# Tuning a nanobody against an Hpt domain-containing protein

The target is an Hpt domain-containing protein from unclassified Psychrosphaera.

Target sequence: MMGEETLLKELLALFIEQTRLEIEGLFELLEQKDFIQISHVCHALKGAASNIGANKLNAICFKLELASGSTDISNCLELMQELNDEYVAFKSAIEHELK

Starting nanobody, numbered sequentially along the chain: QVQLVESGGGLVQAGDSLRLSCAASGRTLSLQIMAWFRQAPGKEREFVAAIYLRKGSTYYADSVRGRFTISKDNAKNTVNLRMNSLKSEDTAIYYCAAPGVGTDPDVDKPEEYDYWGQGTQVTVSS

Backbone model:
Amino acid sequence: MMGEETLLKELLALFIEQTRLEIEGLFELLEQKDFIQISHVCHALKGAASNIGANKLNAICFKLELASGSTDISNCLELMQELNDEYVAFKSAIEHELK
Amino acid sequence: QVQLVESGGGLVQAGDSLRLSCAASGRTLSLQIMAWFRQAPGKEREFVAAIYLRKGSTYYADSVRGRFTISKDNAKNTVNLRMNSLKSEDTAIYYCAAPGVGTDPDVDKPEEYDYWGQGTQVTVSS
Repeated sequence: MMGEETLLKELLALFIEQTRLEIEGLFELLEQKDFIQISHVCHALKGAASNIGANKLNAICFKLELASGSTDISNCLELMQELNDEYVAFKSAIEHELK
Repeated sequence: QVQLVESGGGLVQAGDSLRLSCAASGRTLSLQIMAWFRQAPGKEREFVAAIYLRKGSTYYADSVRGRFTISKDNAKNTVNLRMNSLKSEDTAIYYCAAPGVGTDPDVDKPEEYDYWGQGTQVTVSS
């Protein structure tokens, strides 16, 4: 029975793809200066990262959520770029496990 | 979505210089790296140069190192390739490329880039 390991791999794969889409959406929202929606996406992503144990992603999402509240475009951009960098590192670390 | 448009190609003599530009438009805030590739007739697309847009780190194929310089223009969302000491072997269609969100490509692997321009022809006559 392969239920537990297979389920974890499926959850990680879903998290990876959903997170990619959400990061892409964050850059789009910043171009639109929609800080309210940035905050909502960051809050949701922070929770998802916590549930999967992605602590570095979670920490960046927390900072980005705070930065969106102060409407600091350059700080949000820097944090979104850090988020993308950490996502790449996270994906790389587990991607061979998913194959 | 990102759109890339190359310009600056043309016909030049061996030893000449030429400057290519790649203009990015669309959702450009997500771009982390831009690269140049080239494809000569009958050959596979090969890596030329890449630049990390935030950090400024640059990478070159051995065949162009010391002759070509990749740089960015922060104000115009453009990446430039200055090509000095051109040789007939540099004759190719030059393509600008960029990966999608969440990708850190091996810089020299074209299959890891998601967005491509239409290309600009560089022809070096001897």

Every structure and effect described here comes from computational prediction, not measurement.

## CDR2 and the middle of CDR3

The first step combines R54→S and D104→W in the binder. R54, in CDR2, lies against target Q81 and forms a salt bridge with D85, while D104, in CDR3, grazes target V88. After these substitutions, the binder shows a loss in predicted affinity relative to the parent sequence, meaning the best design so far. The new complex cannot be placed reliably, but serine's lack of positive charge is one plausible cause.

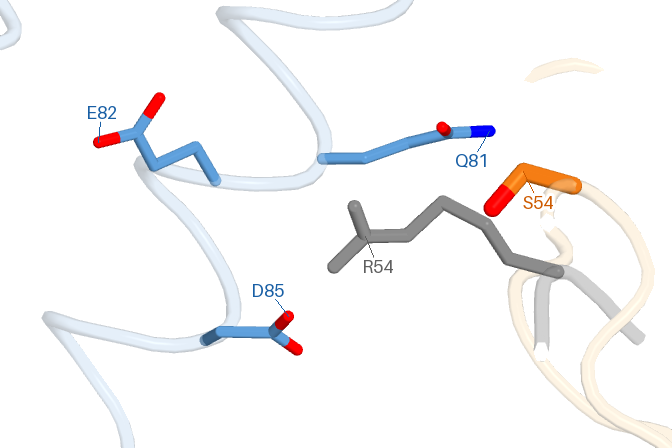
R54→S beside target Q81, E82 and D85, with the old side chain gray, the new one orange and target residues blue. The close-ups each come from a single predicted structure, whose polar contacts are dashed; some don't hold up in repeat predictions, and the text doesn't count them.

Next, R54→S comes with D104→E, changing the same neighbors of target D85 and V88. Swap these in and the nanobody ends up a weaker predicted binder, again with an uncertain pose. Glutamate keeps the charge at 104, so suspicion falls on losing the arginine, although neither substitution is tested alone.

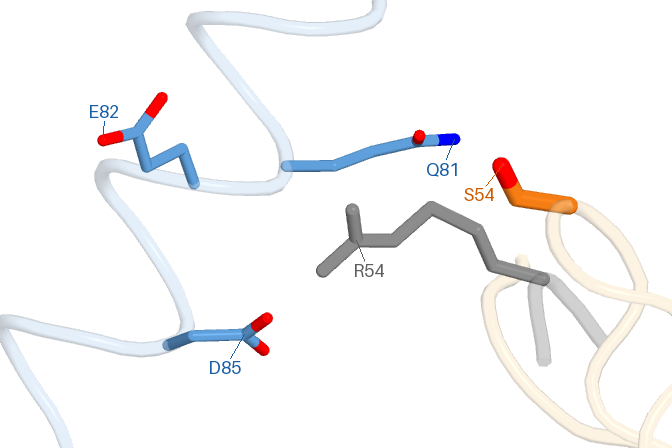
R54→S near target Q81, E82 and D85.

V101→T alters a CDR3 residue that rests on target I23 and E24. The predicted consequence is that binding worsens. No dependable pose emerges, but threonine is about the size of valine, which suggests that this spot prefers a methyl group to a hydroxyl.

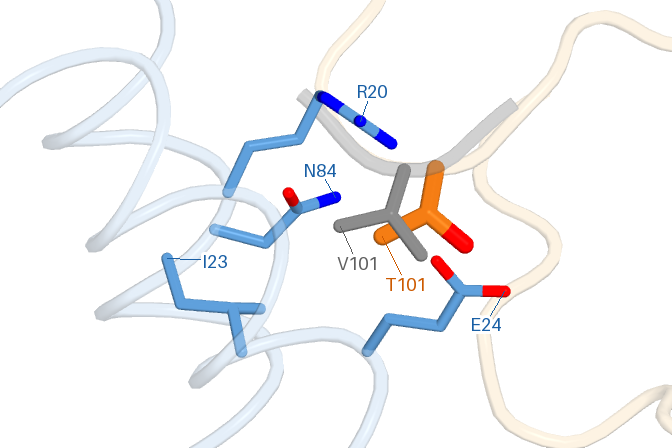
V101→T among target R20, I23, E24 and N84.

G100→V and V101→P change a glycine with no consistent target contact and the valine over target I23 and E24. Versus the parent sequence, the pair is predicted to bind worse. Its contacts are unresolved, though both substitutions restrict the backbone and could distort CDR3.

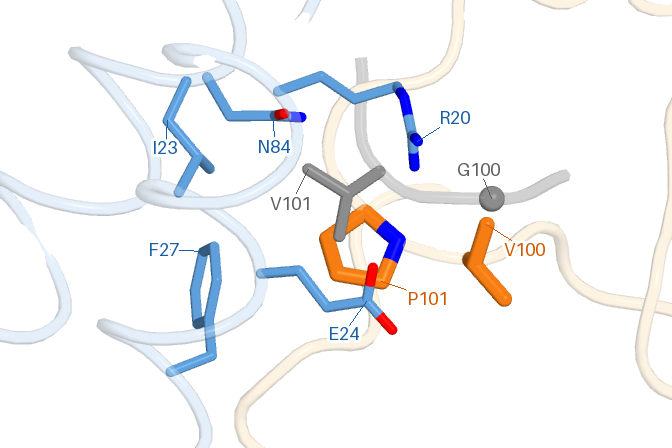
G100→V and V101→P with target R20, I23, E24, F27 and N84.

R54→N with V101→W replaces both the partner of target D85 and the valine against target I23. The prediction is that this may render the binder less potent at binding than the parent sequence. Without a trustworthy pose, the missing charge and the bulky indole are both reasonable suspects.

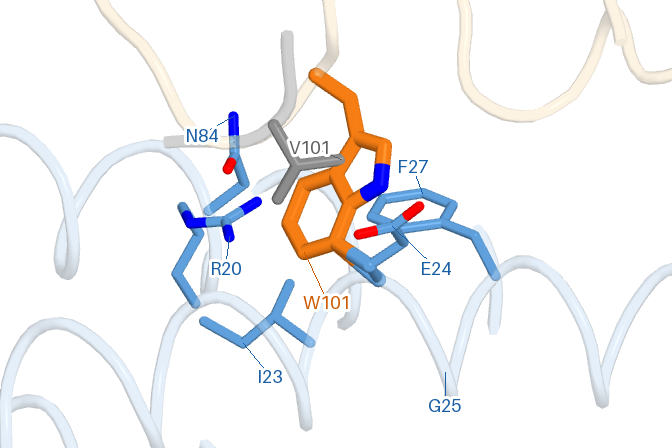
V101→W near target R20, I23, E24, F27 and N84.

## CDR1 around target E31

L29→A is paired with T103→F. L29, in CDR1, nestles against target L30, E31 and L77 and makes a backbone hydrogen bond to E31; T103, in CDR3, only brushes target V88. After this step, the binder is expected to lose affinity. The pose is uncertain, but alanine may leave the target's leucines poorly covered, and the added phenylalanine could also interfere.

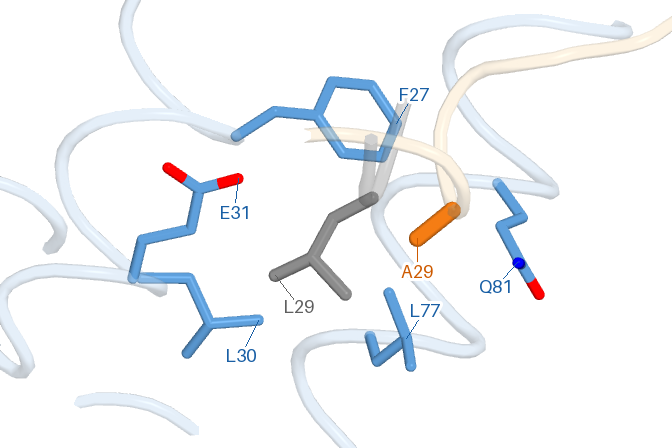
L29→A facing target F27, L30, E31, L77 and Q81.

R27→K and L29→F change that same leucine and a CDR1 arginine that forms salt bridges with target E24 and E28. Swap them in and the design is predicted to bind much like the parent sequence, which stays in place. K27 keeps the E28 bridge and touches E31 but loses E24. F29 covers the same target residues as leucine, so the patch appears to accept a phenyl ring.

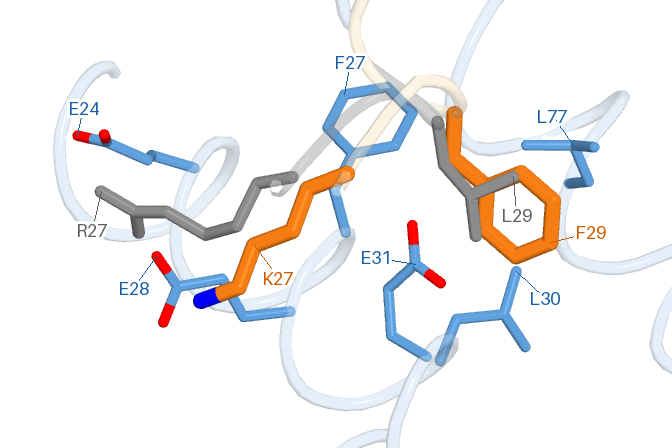
L29→F and R27→K with target E24, E28, L30, E31 and L77.

R27→K alone isolates the change to the partner of target E24 and E28. Here predicted binding holds, and the substitution is not kept. Lysine again pairs with E28 and leans on E31, while binder L29 loses its backbone hydrogen bond. Neither that bond nor the E24 bridge seems essential.

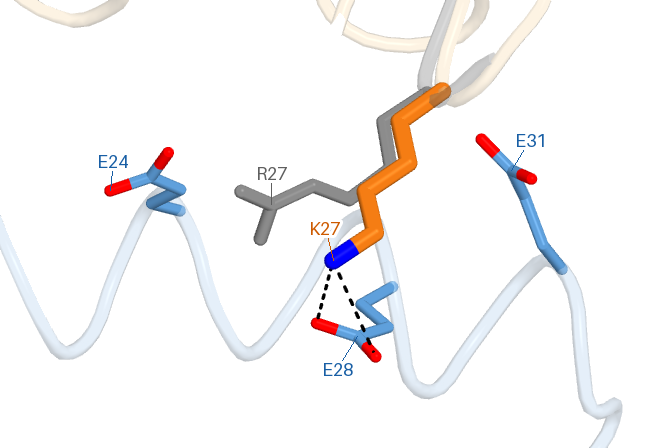
R27→K beside target E24, E28 and E31.

## The rim of the interface

S57→N in CDR2 and K109→P in CDR3 replace residues with no lasting target contact. Versus the parent sequence, this design binds better in the prediction, and both substitutions carry forward. Neither new residue engages the target, so contacts do not explain the gain. Proline might stiffen CDR3 in a useful shape.

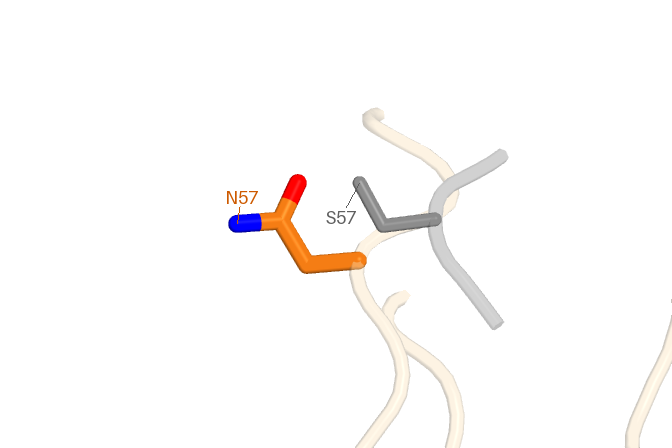
S57→N, with no target residue close enough to draw.

I33→T in CDR1 and G100→R in CDR3 also change residues without a steady partner on the target. Together they may make the binder more potent, as modelled, and both join the parent sequence. T33 stays out of contact, R100 lies against target R20 despite their like charges, and binder D108 gains a salt bridge to target K91. Arginines can stack, which could offset the repulsion, but neither substitution can be credited alone.

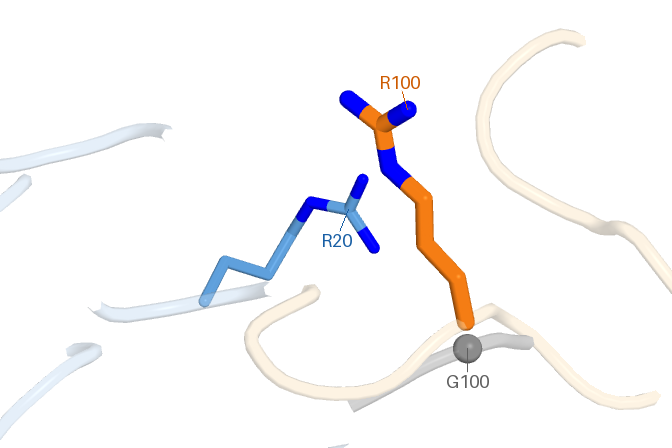
G100→R next to target R20.

## Around target D85 and K91

R54→H comes with T103→L. In the current parent sequence, R54 bridges to target E78 and D85 and touches Q81, while T103 skims target V88 and K91. After the change, computed affinity falls. H54 keeps only the Q81 contact, and L103 remains peripheral. Histidine is shorter and mostly neutral, so the lost salt bridges are the likelier cause.

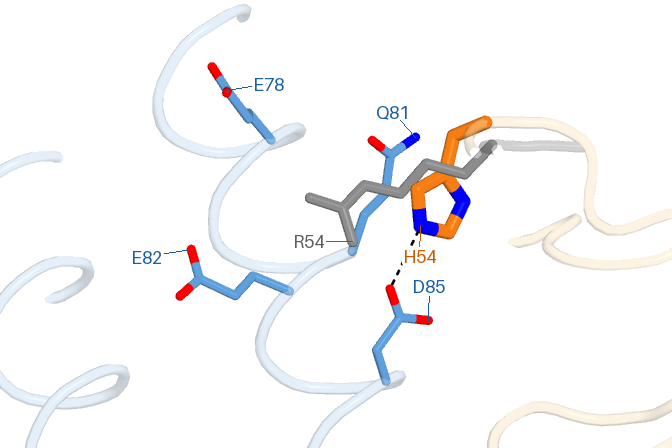
R54→H with target E78, Q81, E82 and D85.

D108→E adds one methylene to the CDR3 residue that pairs with target K91. Swap it in and the nanobody ends up a stronger predicted binder, becoming the new parent sequence. E108 has no stable target contact at all. The salt bridge is apparently dispensable, and the contacts leave the improvement unexplained.

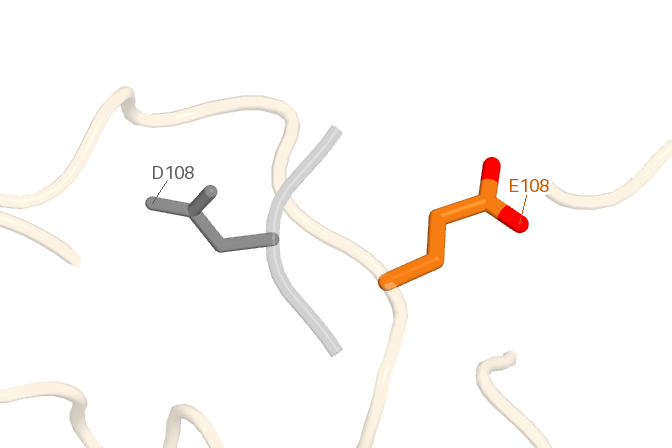
D108→E, with the old binder laid onto the new pose and no target residue near enough to draw.

Q32→H and Y52→F come next. Q32, in CDR1, rests against target N84, and Y52, in CDR2, by now sits against target D85 and hydrogen-bonds to it. The consequence is that predicted binding worsens sharply. H32 hardly reaches N84, F52 disengages, and binder R54 loses its contact with target Q81. The cost may reflect several neighboring contacts along one helix loosening together.

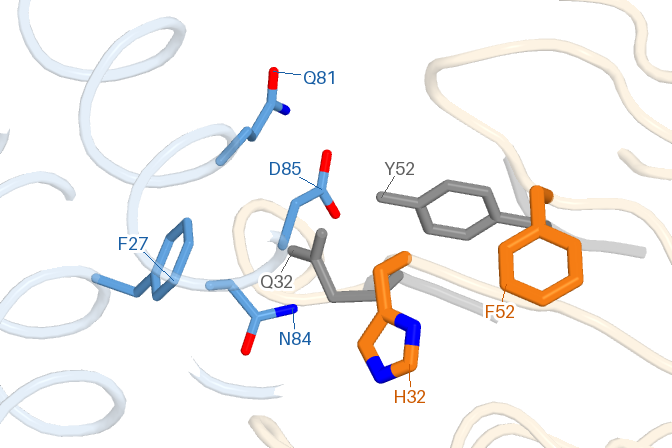
Q32→H and Y52→F near target F27, Q81, N84 and D85.

Y52→M with T103→A replaces the tyrosine on target D85 and the threonine at the edge of target V88 and K91. Versus the parent sequence, it is expected to bind worse. M52 makes no steady contact, and A103 just grazes V88. Binder P105 takes over from D104 against V88, and binder Q32 leaves target N84. Losing the D85 contact plausibly contributes, as may the shift in CDR3.

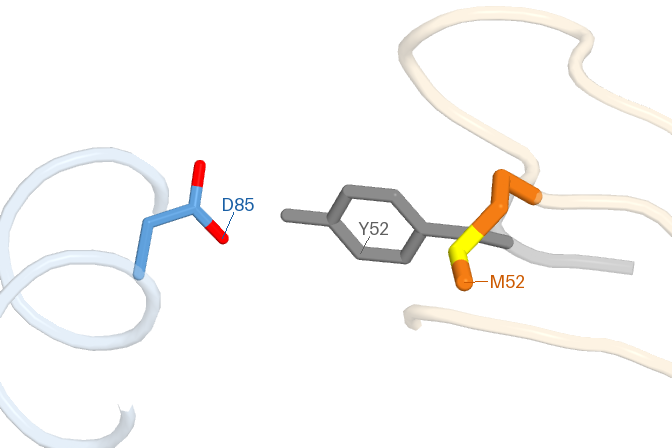
Y52→M beside target D85.

Y52→W and Y115→M change the same partner of target D85 and a CDR3 tyrosine with no regular target contact. They leave the binder about equally potent in the prediction and are not adopted. W52 lies against D85 without the hydrogen bond, M115 stays unengaged, and binder D114 approaches the like-charged target E24. Staying in contact with D85, which phenylalanine and methionine fail to do, may matter more than the hydrogen bond.

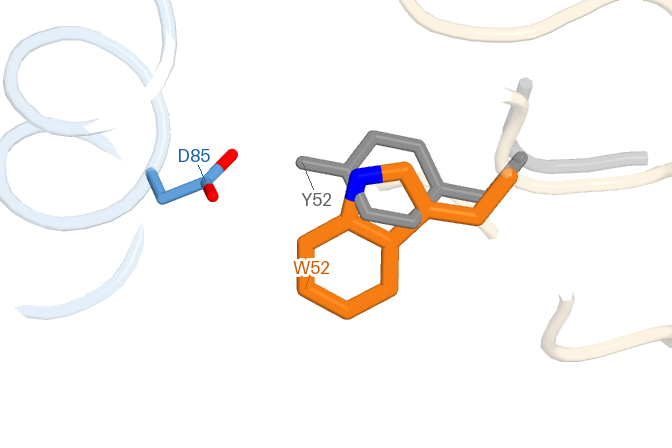
Y52→W beside target D85.

## The CDR3 tip and CDR1 across the target helices

G102→F adds a ring where the CDR3 backbone hydrogen-bonds to target N84 and K91. After this substitution, the binder shows a large loss in predicted affinity. Of those bonds, only the one to N84 survives. Binder T103 moves against target R20 and Y87, V101 leaves target I23, and Y52 loses its hydrogen bond to target D85. Glycine probably lets the loop settle closer than a bulky side chain allows.

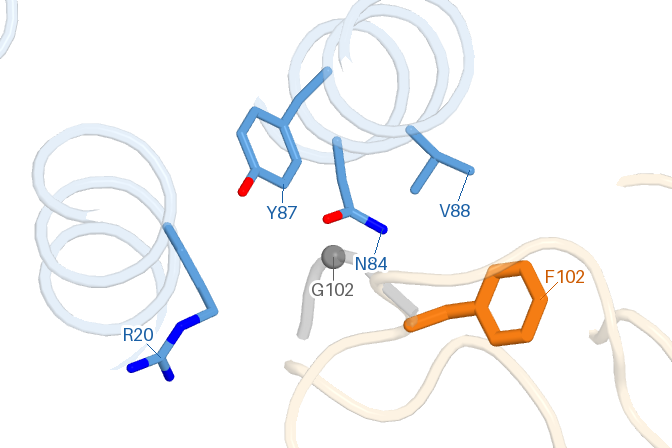
G102→F among target R20, N84, Y87 and V88.

R27→K is combined with V101→I. R27 now touches target E28 and E31, with a salt bridge to E28, and V101 covers target I23, E24 and F27. Swap these in and modelled binding ends up about level with the parent sequence, which is retained. K27 keeps only E31, and binder Q32 loses target N84. I101 preserves valine's contacts, consistent with a preference for a branched aliphatic side chain.

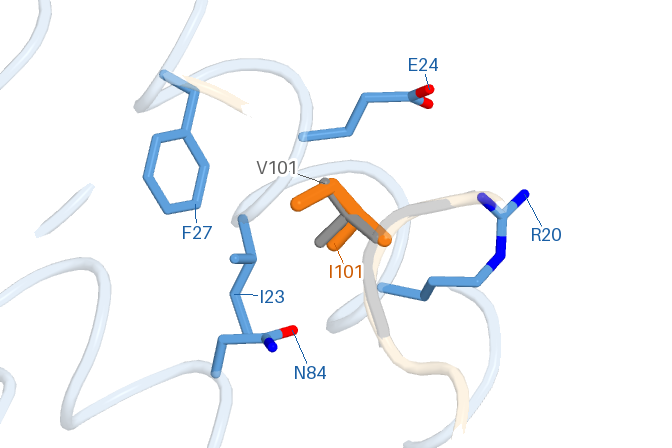
V101→I with target R20, I23, E24, F27 and N84.

L29→W and R54→K change the leucine on target L30, E31 and L77 and the arginine on target Q81, E82 and D85. The predicted result is much worse binding. W29 additionally reaches target I73, but binder T28 loses its backbone hydrogen bond to E31. K54 keeps Q81 and the D85 bridge but loses E82. Tryptophan may displace CDR1, lysine may be a poor stand-in for arginine's broad end group, or both.

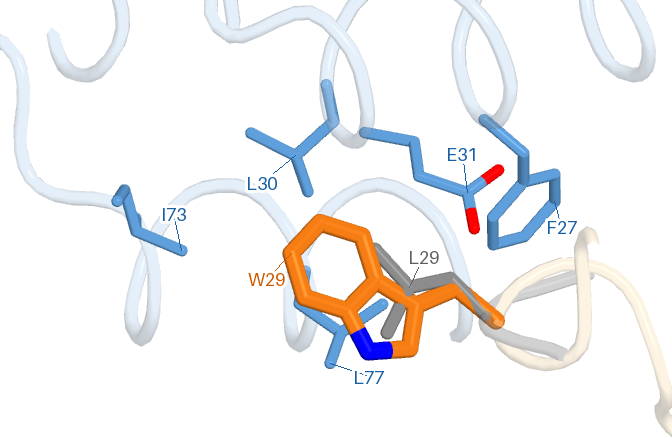
L29→W against target F27, L30, E31, I73 and L77.

## What this target wants from a binder

The best design carries I33→T, S57→N, G100→R, D108→E and K109→P. It has a confidently modelled interface and is predicted to bind far better than the start.

Final sequence: QVQLVESGGGLVQAGDSLRLSCAASGRTLSLQTMAWFRQAPGKEREFVAAIYLRKGNTYYADSVRGRFTISKDNAKNTVNLRMNSLKSEDTAIYYCAAPRVGTDPDVEPPEEYDYWGQGTQVTVSS

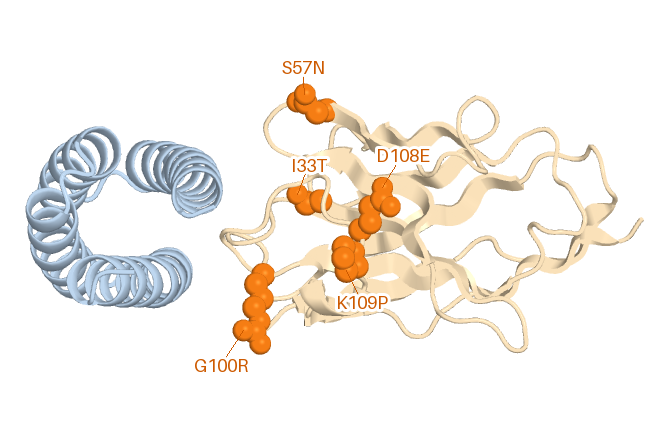
The whole final complex, with the target pale blue, the binder pale orange and side chains that differ from the start as orange spheres.

The predictions favor moderately sized hydrophobic residues on this helical face: leucine or phenylalanine at binder position 29 for target L30 and L77, and valine or isoleucine at 101 for target I23 and F27. They also favor glycine at 102, whose backbone bonds to target N84 and K91.

Around target D85, they prefer arginine at 54 and tyrosine or tryptophan at 52, although these positions only ever change alongside others. Near target E28 and E31, position 27 takes arginine or lysine.

By the same predictions, avoid bulk at 102 and polarity at 101, and be wary of replacing R54 or putting very small or very large residues at 29. The favored designs keep these central residues and vary the loop positions around them.